Nanobody edits at the surface of a DUF1214 protein

A loop tryptophan, lying near a strand rich in leucine and methionine, marked the site on the target, a DUF1214 domain-containing protein from Hyphomicrobiales. The binder was a 124-residue nanobody. All structures and binding effects were computed, not measured.

Target sequence: MPVSFARLNTYQLRFAPNQLPPVKGFWSLTMYDKDMFFVANPINRYSMSLRTNPVREPDGSLIIYVQNESPGPGKEANWLPAPKERFDLMMRLYWPDENTPSILDGSWIIPAITKVD

Starting nanobody: QVQLQESGGGLVQAGGSLRLSCAASGRTFSLLQMGWFRQAPGKEREFVATVILIDGSTVYADFVKGRFTLSRDNAKNMVYLQMNSLKPEDTAVYYCGATPEILLGNFPGFWSYWGQGTQVTVSS

Structure prediction before any mutation:
């Protein structure tokens, strides 16, 4: 996992097939620039969650494309647009209103983050 | 509400070691990430190390280069930073941070809770 996301780099976040969060609405991934502002983009997308209907890979995994340019028409459902400058990502996990630690029982792991050339 | 208390700072000669501790208390059940940042005079607070509390994975800033090790004791709500091979440029106030989010870029402005800091001074 990078310390901070560098300018103009392209990244992919990959959730393994058995490592998707088990409930809808329990997580989101939000894009911020280095000054903690939302970043204007062509599709007006500032966060990703299951509500944005991302497409799963044939093996059941989920790939989120974090980059300035569109990843192409077939992948835009999974695109979280990034600025050309430095940026950061915040993942929020929304728990139910009760103390229910099932998603946090140690079986879930964070998505793999890779820099793509 | 969460409170964080750092300890273990002090004066050490270059090449020496220190172990920092951070105790979390209060509503710690909601926390997903804890970590260490540092701030030298005239500089912005910078990331040092973090642990994702769900799976125990750790991330270190590049300048650490294997010299520091972050560990945790979930039963005691403690995280530790073992700092070895200290250099004068490691001199700073070290802050423990904690948050109910997972911050993938380790951007300090989004962390929810902070301790008061502990001074680490490394003499040549």
């Amino acid at each position: 996992m990078p310390v901070s996301f560098a300018r103009l780099n392209t990244y992919q976040l990959r959730f393994a097939p058995n490592q998707l969060p088990p409930v809808k609405g329990f997580w989101s991934l939000t894009m911020y620039d280095k000054d903690m502002f939302f970043v204007a983009n062509p599709i007006n997308r500032y966060s990703m969650s299951l509500r944005t209907n991302p497409v799963r890979e044939p093996d059941g995994s989920l790939i989120i494309y974090v980059q300035n340019e569109s990843p192409g028409p077939g992948k835009e459902a999974n695109w979280l647009p990034a600025p050309k400058e430095r940026f950061d990502l915040m993942m929020r996990l929304y728990w139910p209103d009760e103390n229910t630690p099932s998603i946090l029982d140690g079986s879930w792991i964070i998505p793999a983050i890779t820099k793509v050339d | 509400q969460v409170q964080l208390q750092e300890s273990g700072g002090g004066l050490v000669q270059a090449g020496g070691s220190l172990r920092l501790s951070c105790a979390a208390s209060g509503r710690t059940f909601s926390l997903l990430q804890m970590g260490w940042f540092r701030q030298a005079p005239g500089k912005e607070r910078e990331f040092v190390a973090t642990v994702i509390l769900i799976d125990g994975s750790t991330v270190y800033a590049d300048f650490v280069k294997g010299r520091f090790t972050l560990s945790r004791d979930n039963a005691k709500n403690m995280v530790y930073l073992q700092m070895n091979s200290l250099k004068p440029e490691d001199t700073a106030v070290y802050y423990c941070g904690a948050t109910p989010e997972i911050l993938l870029g380790n951007f300090p402005g989004f962390w929810s809770y902070w301790g008061q800091g502990t001074q680490v001074t490394v003499s040549s």

Numbering is sequential along each chain, not by an antibody scheme, and residues are the binder's unless marked as the target's. Initially, I102 and L104 in CDR3 made backbone hydrogen bonds with target M91 and L89, while I54 in CDR2 rested on the tryptophan, target W108. Each trial edited the best design so far, called the parent.

Trial 1 made L32→W/V59→F/F107→Y. L32 in CDR1 had touched target L93, V59 in CDR2 target M1, and F107 in CDR3 target K34 and D88. Given these edits, the variant was expected to fall far short of the parent in binding. It had no reliable pose to show which larger side chain mattered.

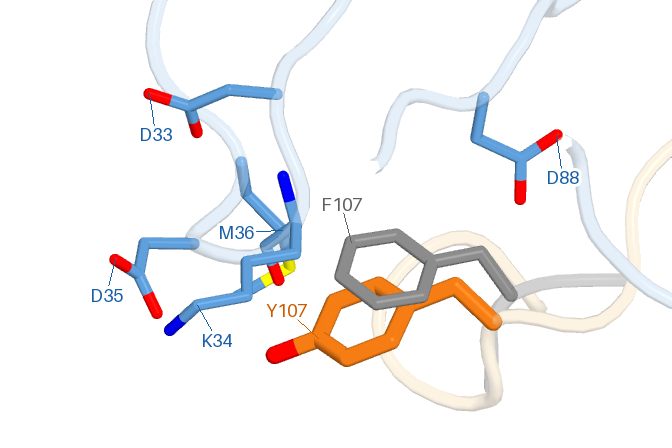
F107→Y laid onto the parent's pose near target K34, M36 and D88, with the old side chain gray, the new one orange and target residues blue. Only one of the repeated predictions is pictured each time, with dashes for its possible hydrogen bonds; only those that persist from model to model count as bonds in the text.

Trial 2 made L32→Y/F107→S/G109→S, again replacing the residues against target L93, K34 and D88, plus a CDR3 glycine grazing target M36. Compared with the parent, these edits produced much looser predicted binding. The complex was too uncertain to reveal why.

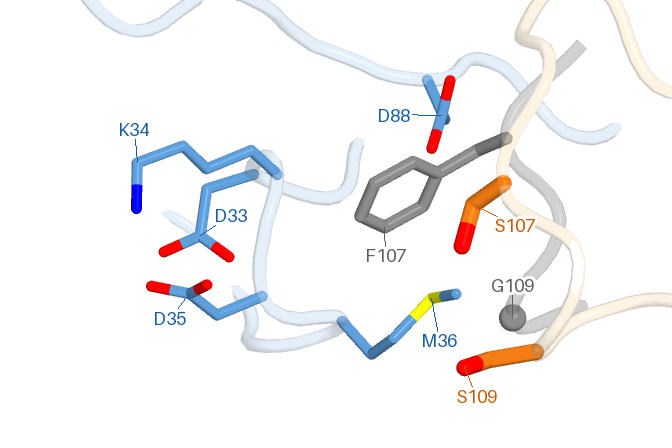
F107→S/G109→S near target K34, M36 and D88.

Trial 3 made S30→Y/D55→L/I102→W/N106→M across all three CDRs. Only I102 had substantial contacts, with target M91, L93 and W108. The set was predicted to be strongly unfavorable for binding. No dependable pose emerged, though tryptophan may have been too bulky where the backbones paired.

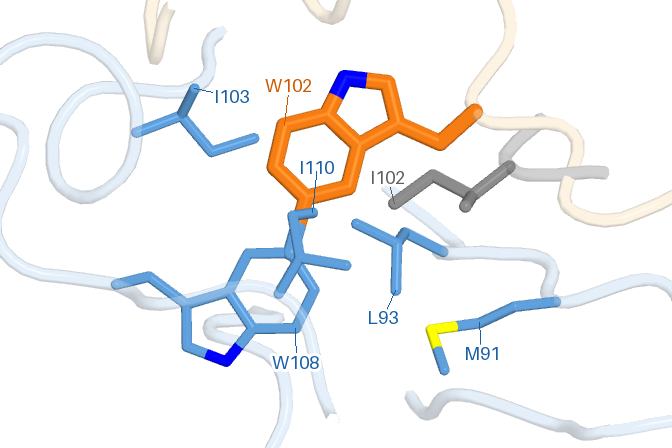
I102→W near target M91, L93 and W108.

Trial 4 made G105→R/G109→S in CDR3. The G105 backbone had hydrogen-bonded to target D88, and G109 had brushed target M36. Given this pair, the variant was expected to bind less well than the parent. Its placement was uncertain, and neither edit could be singled out.

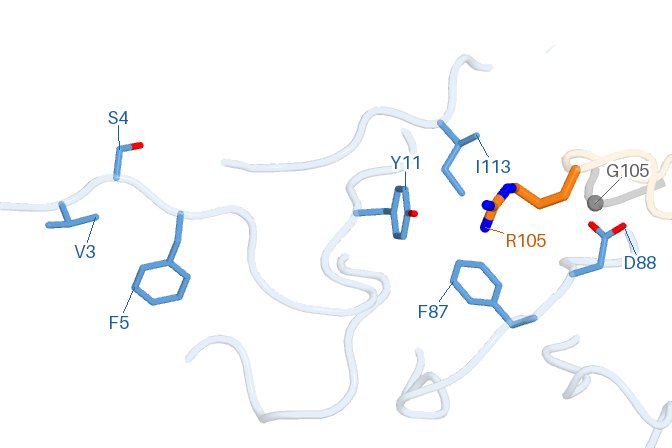
G105→R near target Y11, F87, D88 and I113.

Trial 5 made L32→Y/D55→F/N106→S. L32 had rested on target L93, whereas D55 in CDR2 had only skimmed target W108 to I110, and N106 target P2, V3 and D88. The edits produced tighter predicted binding than the parent's and were carried forward. F55 nestled among target P22, L93, I103, L104 and W108, its backbone bonding to target G106. Y32 hydrogen-bonded to the target L93 backbone, and the S106 backbone to target D88. Exchanging a carboxylate for a ring in a hydrophobic pocket probably helped, although that edit was not isolated.

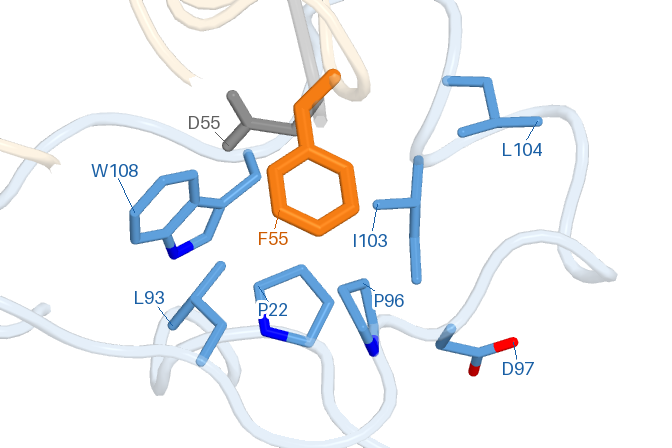
D55→F, with the old binder laid onto the new pose, near target P22, L93, I103 and W108.

Trial 6 made Y32→N/F107→S/G109→S. Y32 had engaged target L93, F107 target R86 and D88, and G109, faintly, target M36. The combination was computed to be unfavorable for binding. N32 held no lasting contact and both serines merely grazed the target, suggesting that small polar groups could not replace the rings' packing.

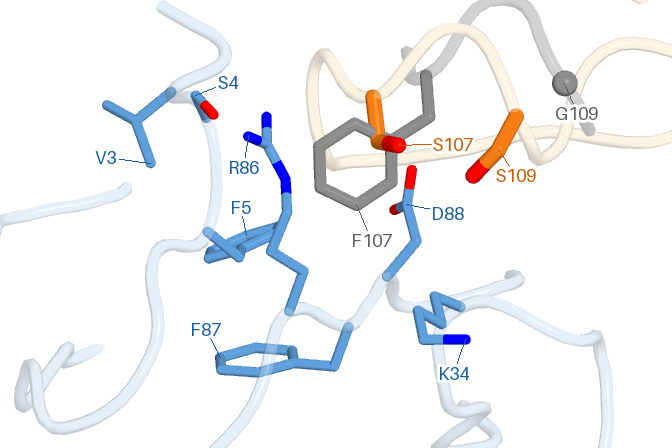
F107→S/G109→S near target K34, R86 and D88.

Trial 7 made F29→S/V59→L/G105→R/F107→M. F29 in CDR1 had no stable contact, V59 had touched target M1 and I110, and F107 target R86; the G105 and F107 backbones had bonded to target D88. Given these edits, the variant was expected to surpass the parent in binding, and it became the new parent. Both bonds survived, R105 lay against target Y11, F87, D88 and I113, and M107 against target K34 and R86 to D88. L59 kept target I110, and S29 remained disengaged. Broader CDR3 packing plausibly explained the gain.

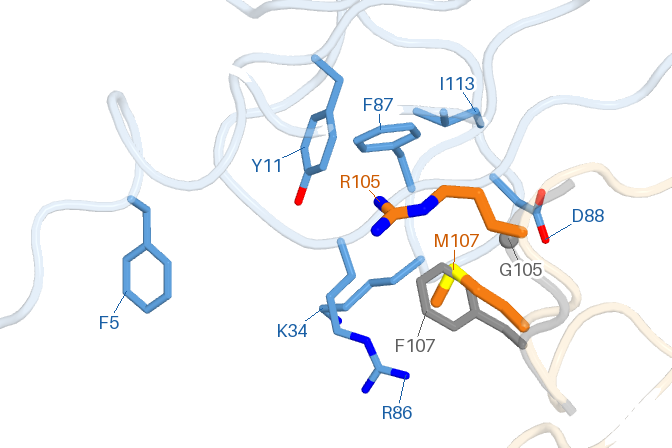
G105→R/F107→M near target Y11, K34, F87 and I113.

Trial 8 made I52→V/T58→L/I102→V/L103→I. In CDR2, I52 had touched target W108 and I110, and T58 had grazed the latter. I102 had contacted target M91 and L93, and L103 target D88 and M90. Against the parent, the edits produced far looser modelled binding. V52 lost target W108 and I103 kept only glancing contacts, while the other two positions changed little. Even these conservative swaps apparently spoiled a close fit.

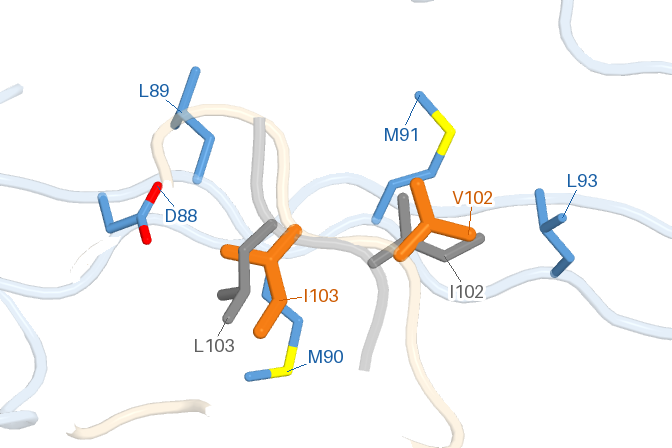
I102→V/L103→I near target D88, M90, M91 and L93.

Trial 9 made Y32→F/F55→D/R105→G/M107→F. Y32 by now only brushed target L93 and P96, F55 occupied the pocket, and R105 and M107 both lay against target F87 and D88. The set was predicted to be highly unfavorable for binding. The pose shifted, D55 scarcely reached the target, and G105 kept only its backbone bond. Both new phenylalanines made packing contacts, so positions 55 and 105 were the likelier causes.

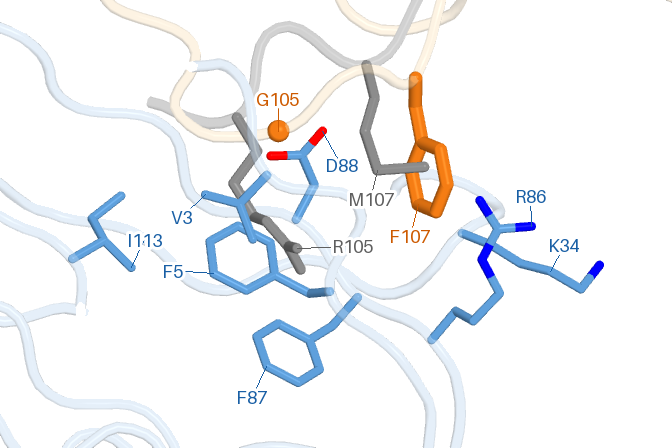
R105→G/M107→F near target K34, F87, D88 and I113.

Trial 10 made T99→S/P100→R at CDR3 positions without persistent target contact. Given this pair, the variant was expected to bind better than the parent, and both edits were kept. Neither new residue engaged the target, but neighboring E101 regained a salt bridge to target R92 that had been lost in trial 7. Altered loop geometry may have been responsible, since direct contacts offered no explanation.

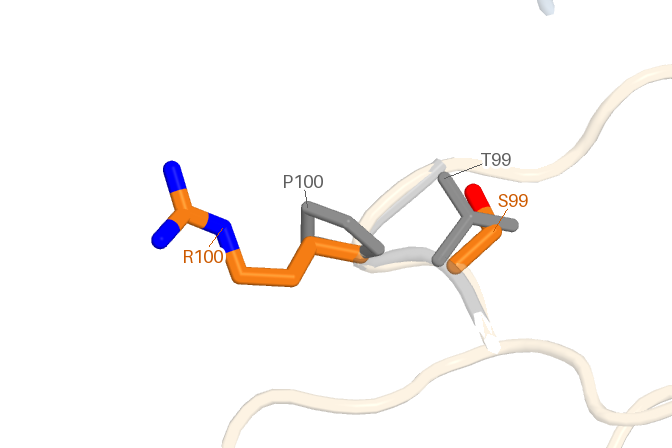
T99→S/P100→R, with no target residue close enough to be drawn.

Trial 11 made F55→L/R105→G. F55 had touched target P22, L93, I103 and W108, and R105 target Y11, F87, D88 and I113. The pair produced much weaker predicted binding than the parent's. L55 reached only target W108, and G105 retained just the backbone bond to target D88. Lost packing at either or both positions was the likely reason.

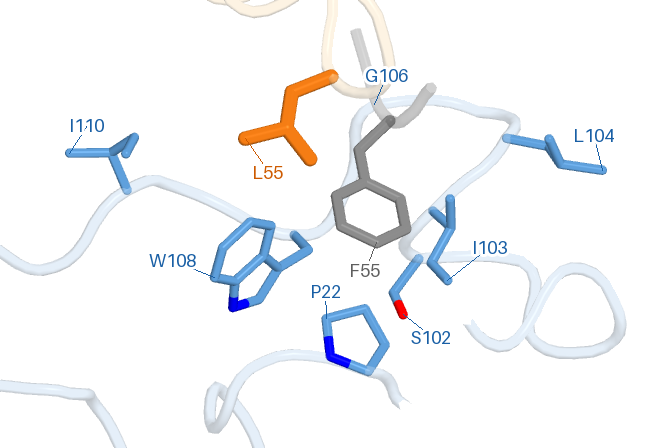
F55→L near target P22, I103 and W108.

Trial 12 made F55→Y/L103→V, changing the pocket ring and the leucine against target D88 and M90. This was modelled as unfavorable for binding. Y55 preserved the pocket contacts and added a hydrogen bond to the target P22 backbone, whereas V103 hardly met the strand. As with isoleucine earlier, a side chain branched close to the backbone seemed to suit position 103 poorly, though a cost from the tyrosine hydroxyl remained possible.

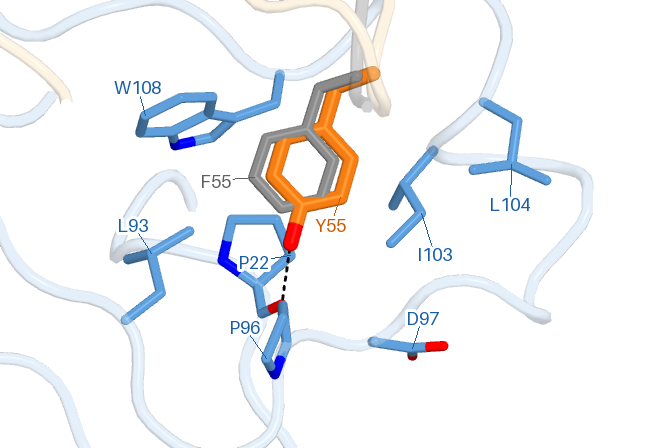
F55→Y near target P22, L93, I103 and W108.

Trial 13 made F55→D/S99→T/E101→P/R105→G. F55 had filled the pocket, S99 had no lasting contact, E101 had engaged target M90 and R92, and R105 the patch around target F87. Given these edits, the variant was expected to bind far more weakly than the parent. It could not be placed reliably, perhaps because two packing side chains and a salt bridge were removed together.

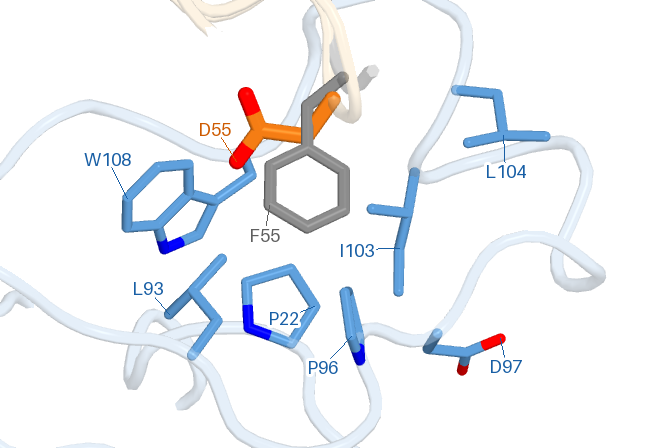
F55→D laid onto the parent's pose near target P22, L93 and W108.

Trial 14 made L59→T/R105→H/S106→Y. L59 had rested on target I110, R105 on the patch including target Y11, and the S106 backbone had bonded to target D88. Relative to the parent, the edits produced much looser computed binding. T59 only skimmed target I110, H105 lost target Y11 despite a new hydrogen bond to target F87, and Y106 kept its bond. I52 and S57 also stopped packing against target W108, so a weakened CDR2 contact may have contributed.

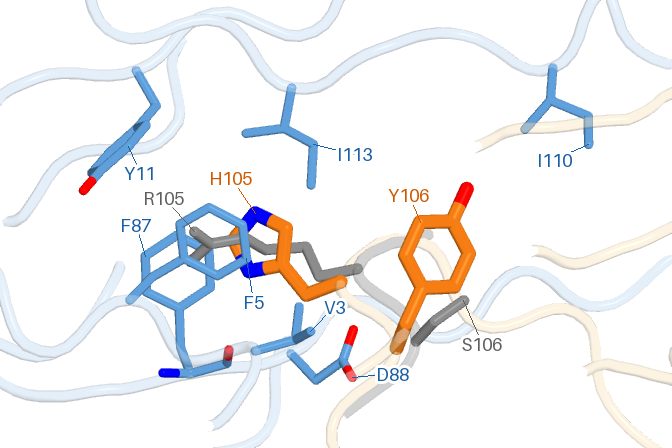
R105→H/S106→Y near target Y11, F87, D88 and I113.

Trial 15 made S57→T/R105→L. S57 in CDR2 had touched target W108 and I110, and R105 target Y11, F87, D88 and I113. The pair was predicted to be unfavorable for binding. L105 retained all of arginine's partners, while T57 still hydrogen-bonded to the target W108 backbone but no longer packed against that residue. Framework R72 also lost its bond to target L104. These losses, or removal of a positive charge near target D88, could have been responsible.

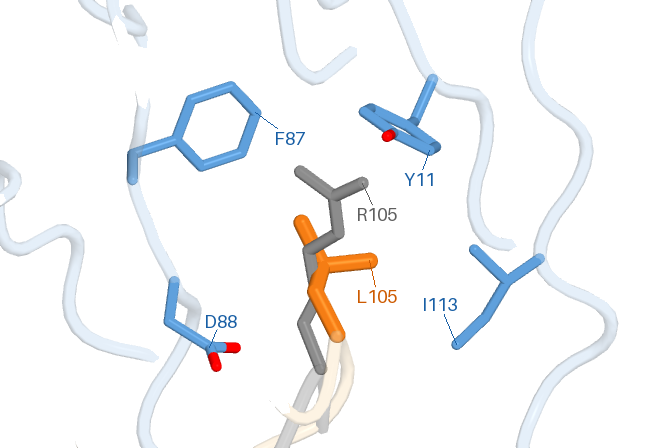
R105→L near target Y11, F87, D88 and I113.

Trial 16 made S57→K/I102→W/L104→T/S106→D. S57 had bonded to target W108 and S106 to target D88. I102 and L104 had paired with the strand, L104 also contacting target L13 and I113. Given these edits, the variant was expected to fall far below the parent in binding. No trustworthy pose resulted; crowding at 102, lost hydrophobic contact at 104 and repulsion from target D88 were all possible.

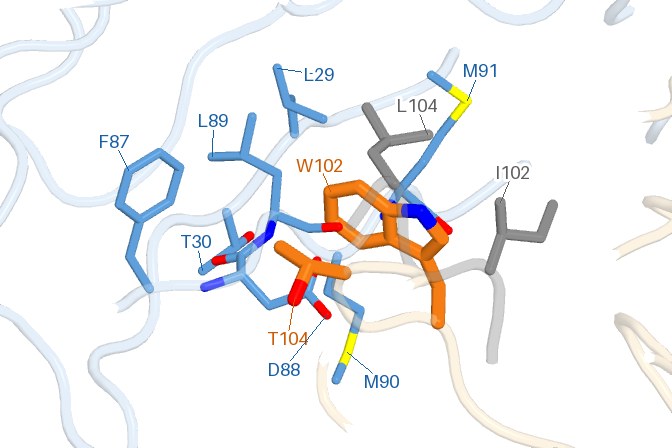
I102→W/L104→T laid onto the parent's pose near target L89, M90 and M91.

The best design came from trial 10 and was predicted to bind far better than the start. It carried F29→S/L32→Y/D55→F/V59→L/T99→S/P100→R/G105→R/N106→S/F107→M.

Final nanobody: QVQLQESGGGLVQAGGSLRLSCAASGRTSSLYQMGWFRQAPGKEREFVATVILIFGSTLYADFVKGRFTLSRDNAKNMVYLQMNSLKPEDTAVYYCGASREILLRSMPGFWSYWGQGTQVTVSS

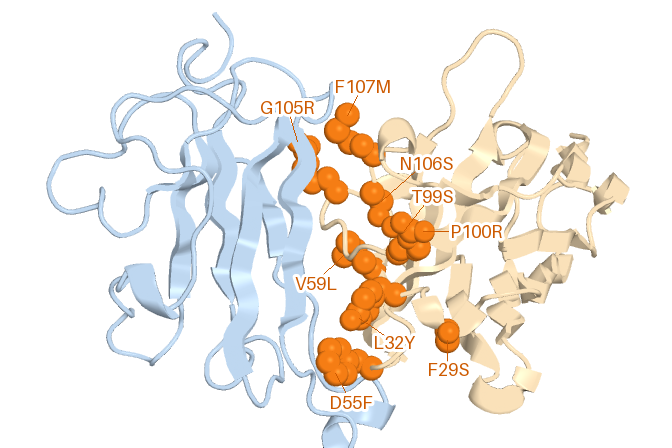
The final complex, with the target pale blue, the binder pale orange and side chains that differ from the start as orange spheres.

The predictions favored a CDR3 that paired with the target strand through hydrophobic I102 and L104, kept leucine at 103, and offered backbone hydrogen bonds to target D88 from positions 104 to 107. They favored long, flexible side chains around target F87, arginine at 105 and methionine at 107, and an acid at 101 facing target R92. In CDR2 they favored phenylalanine at 55 in the hydrophobic pocket, with I52, a small S57 and L59 covering the surface at target W108 and I110.

Because edits came in groups, these preferences remained inferences. On that basis, the predictions argued against aspartate or leucine at 55, tryptophan at 102, valine or isoleucine at 103, a return to glycine at 105, and serine at 107 or 109.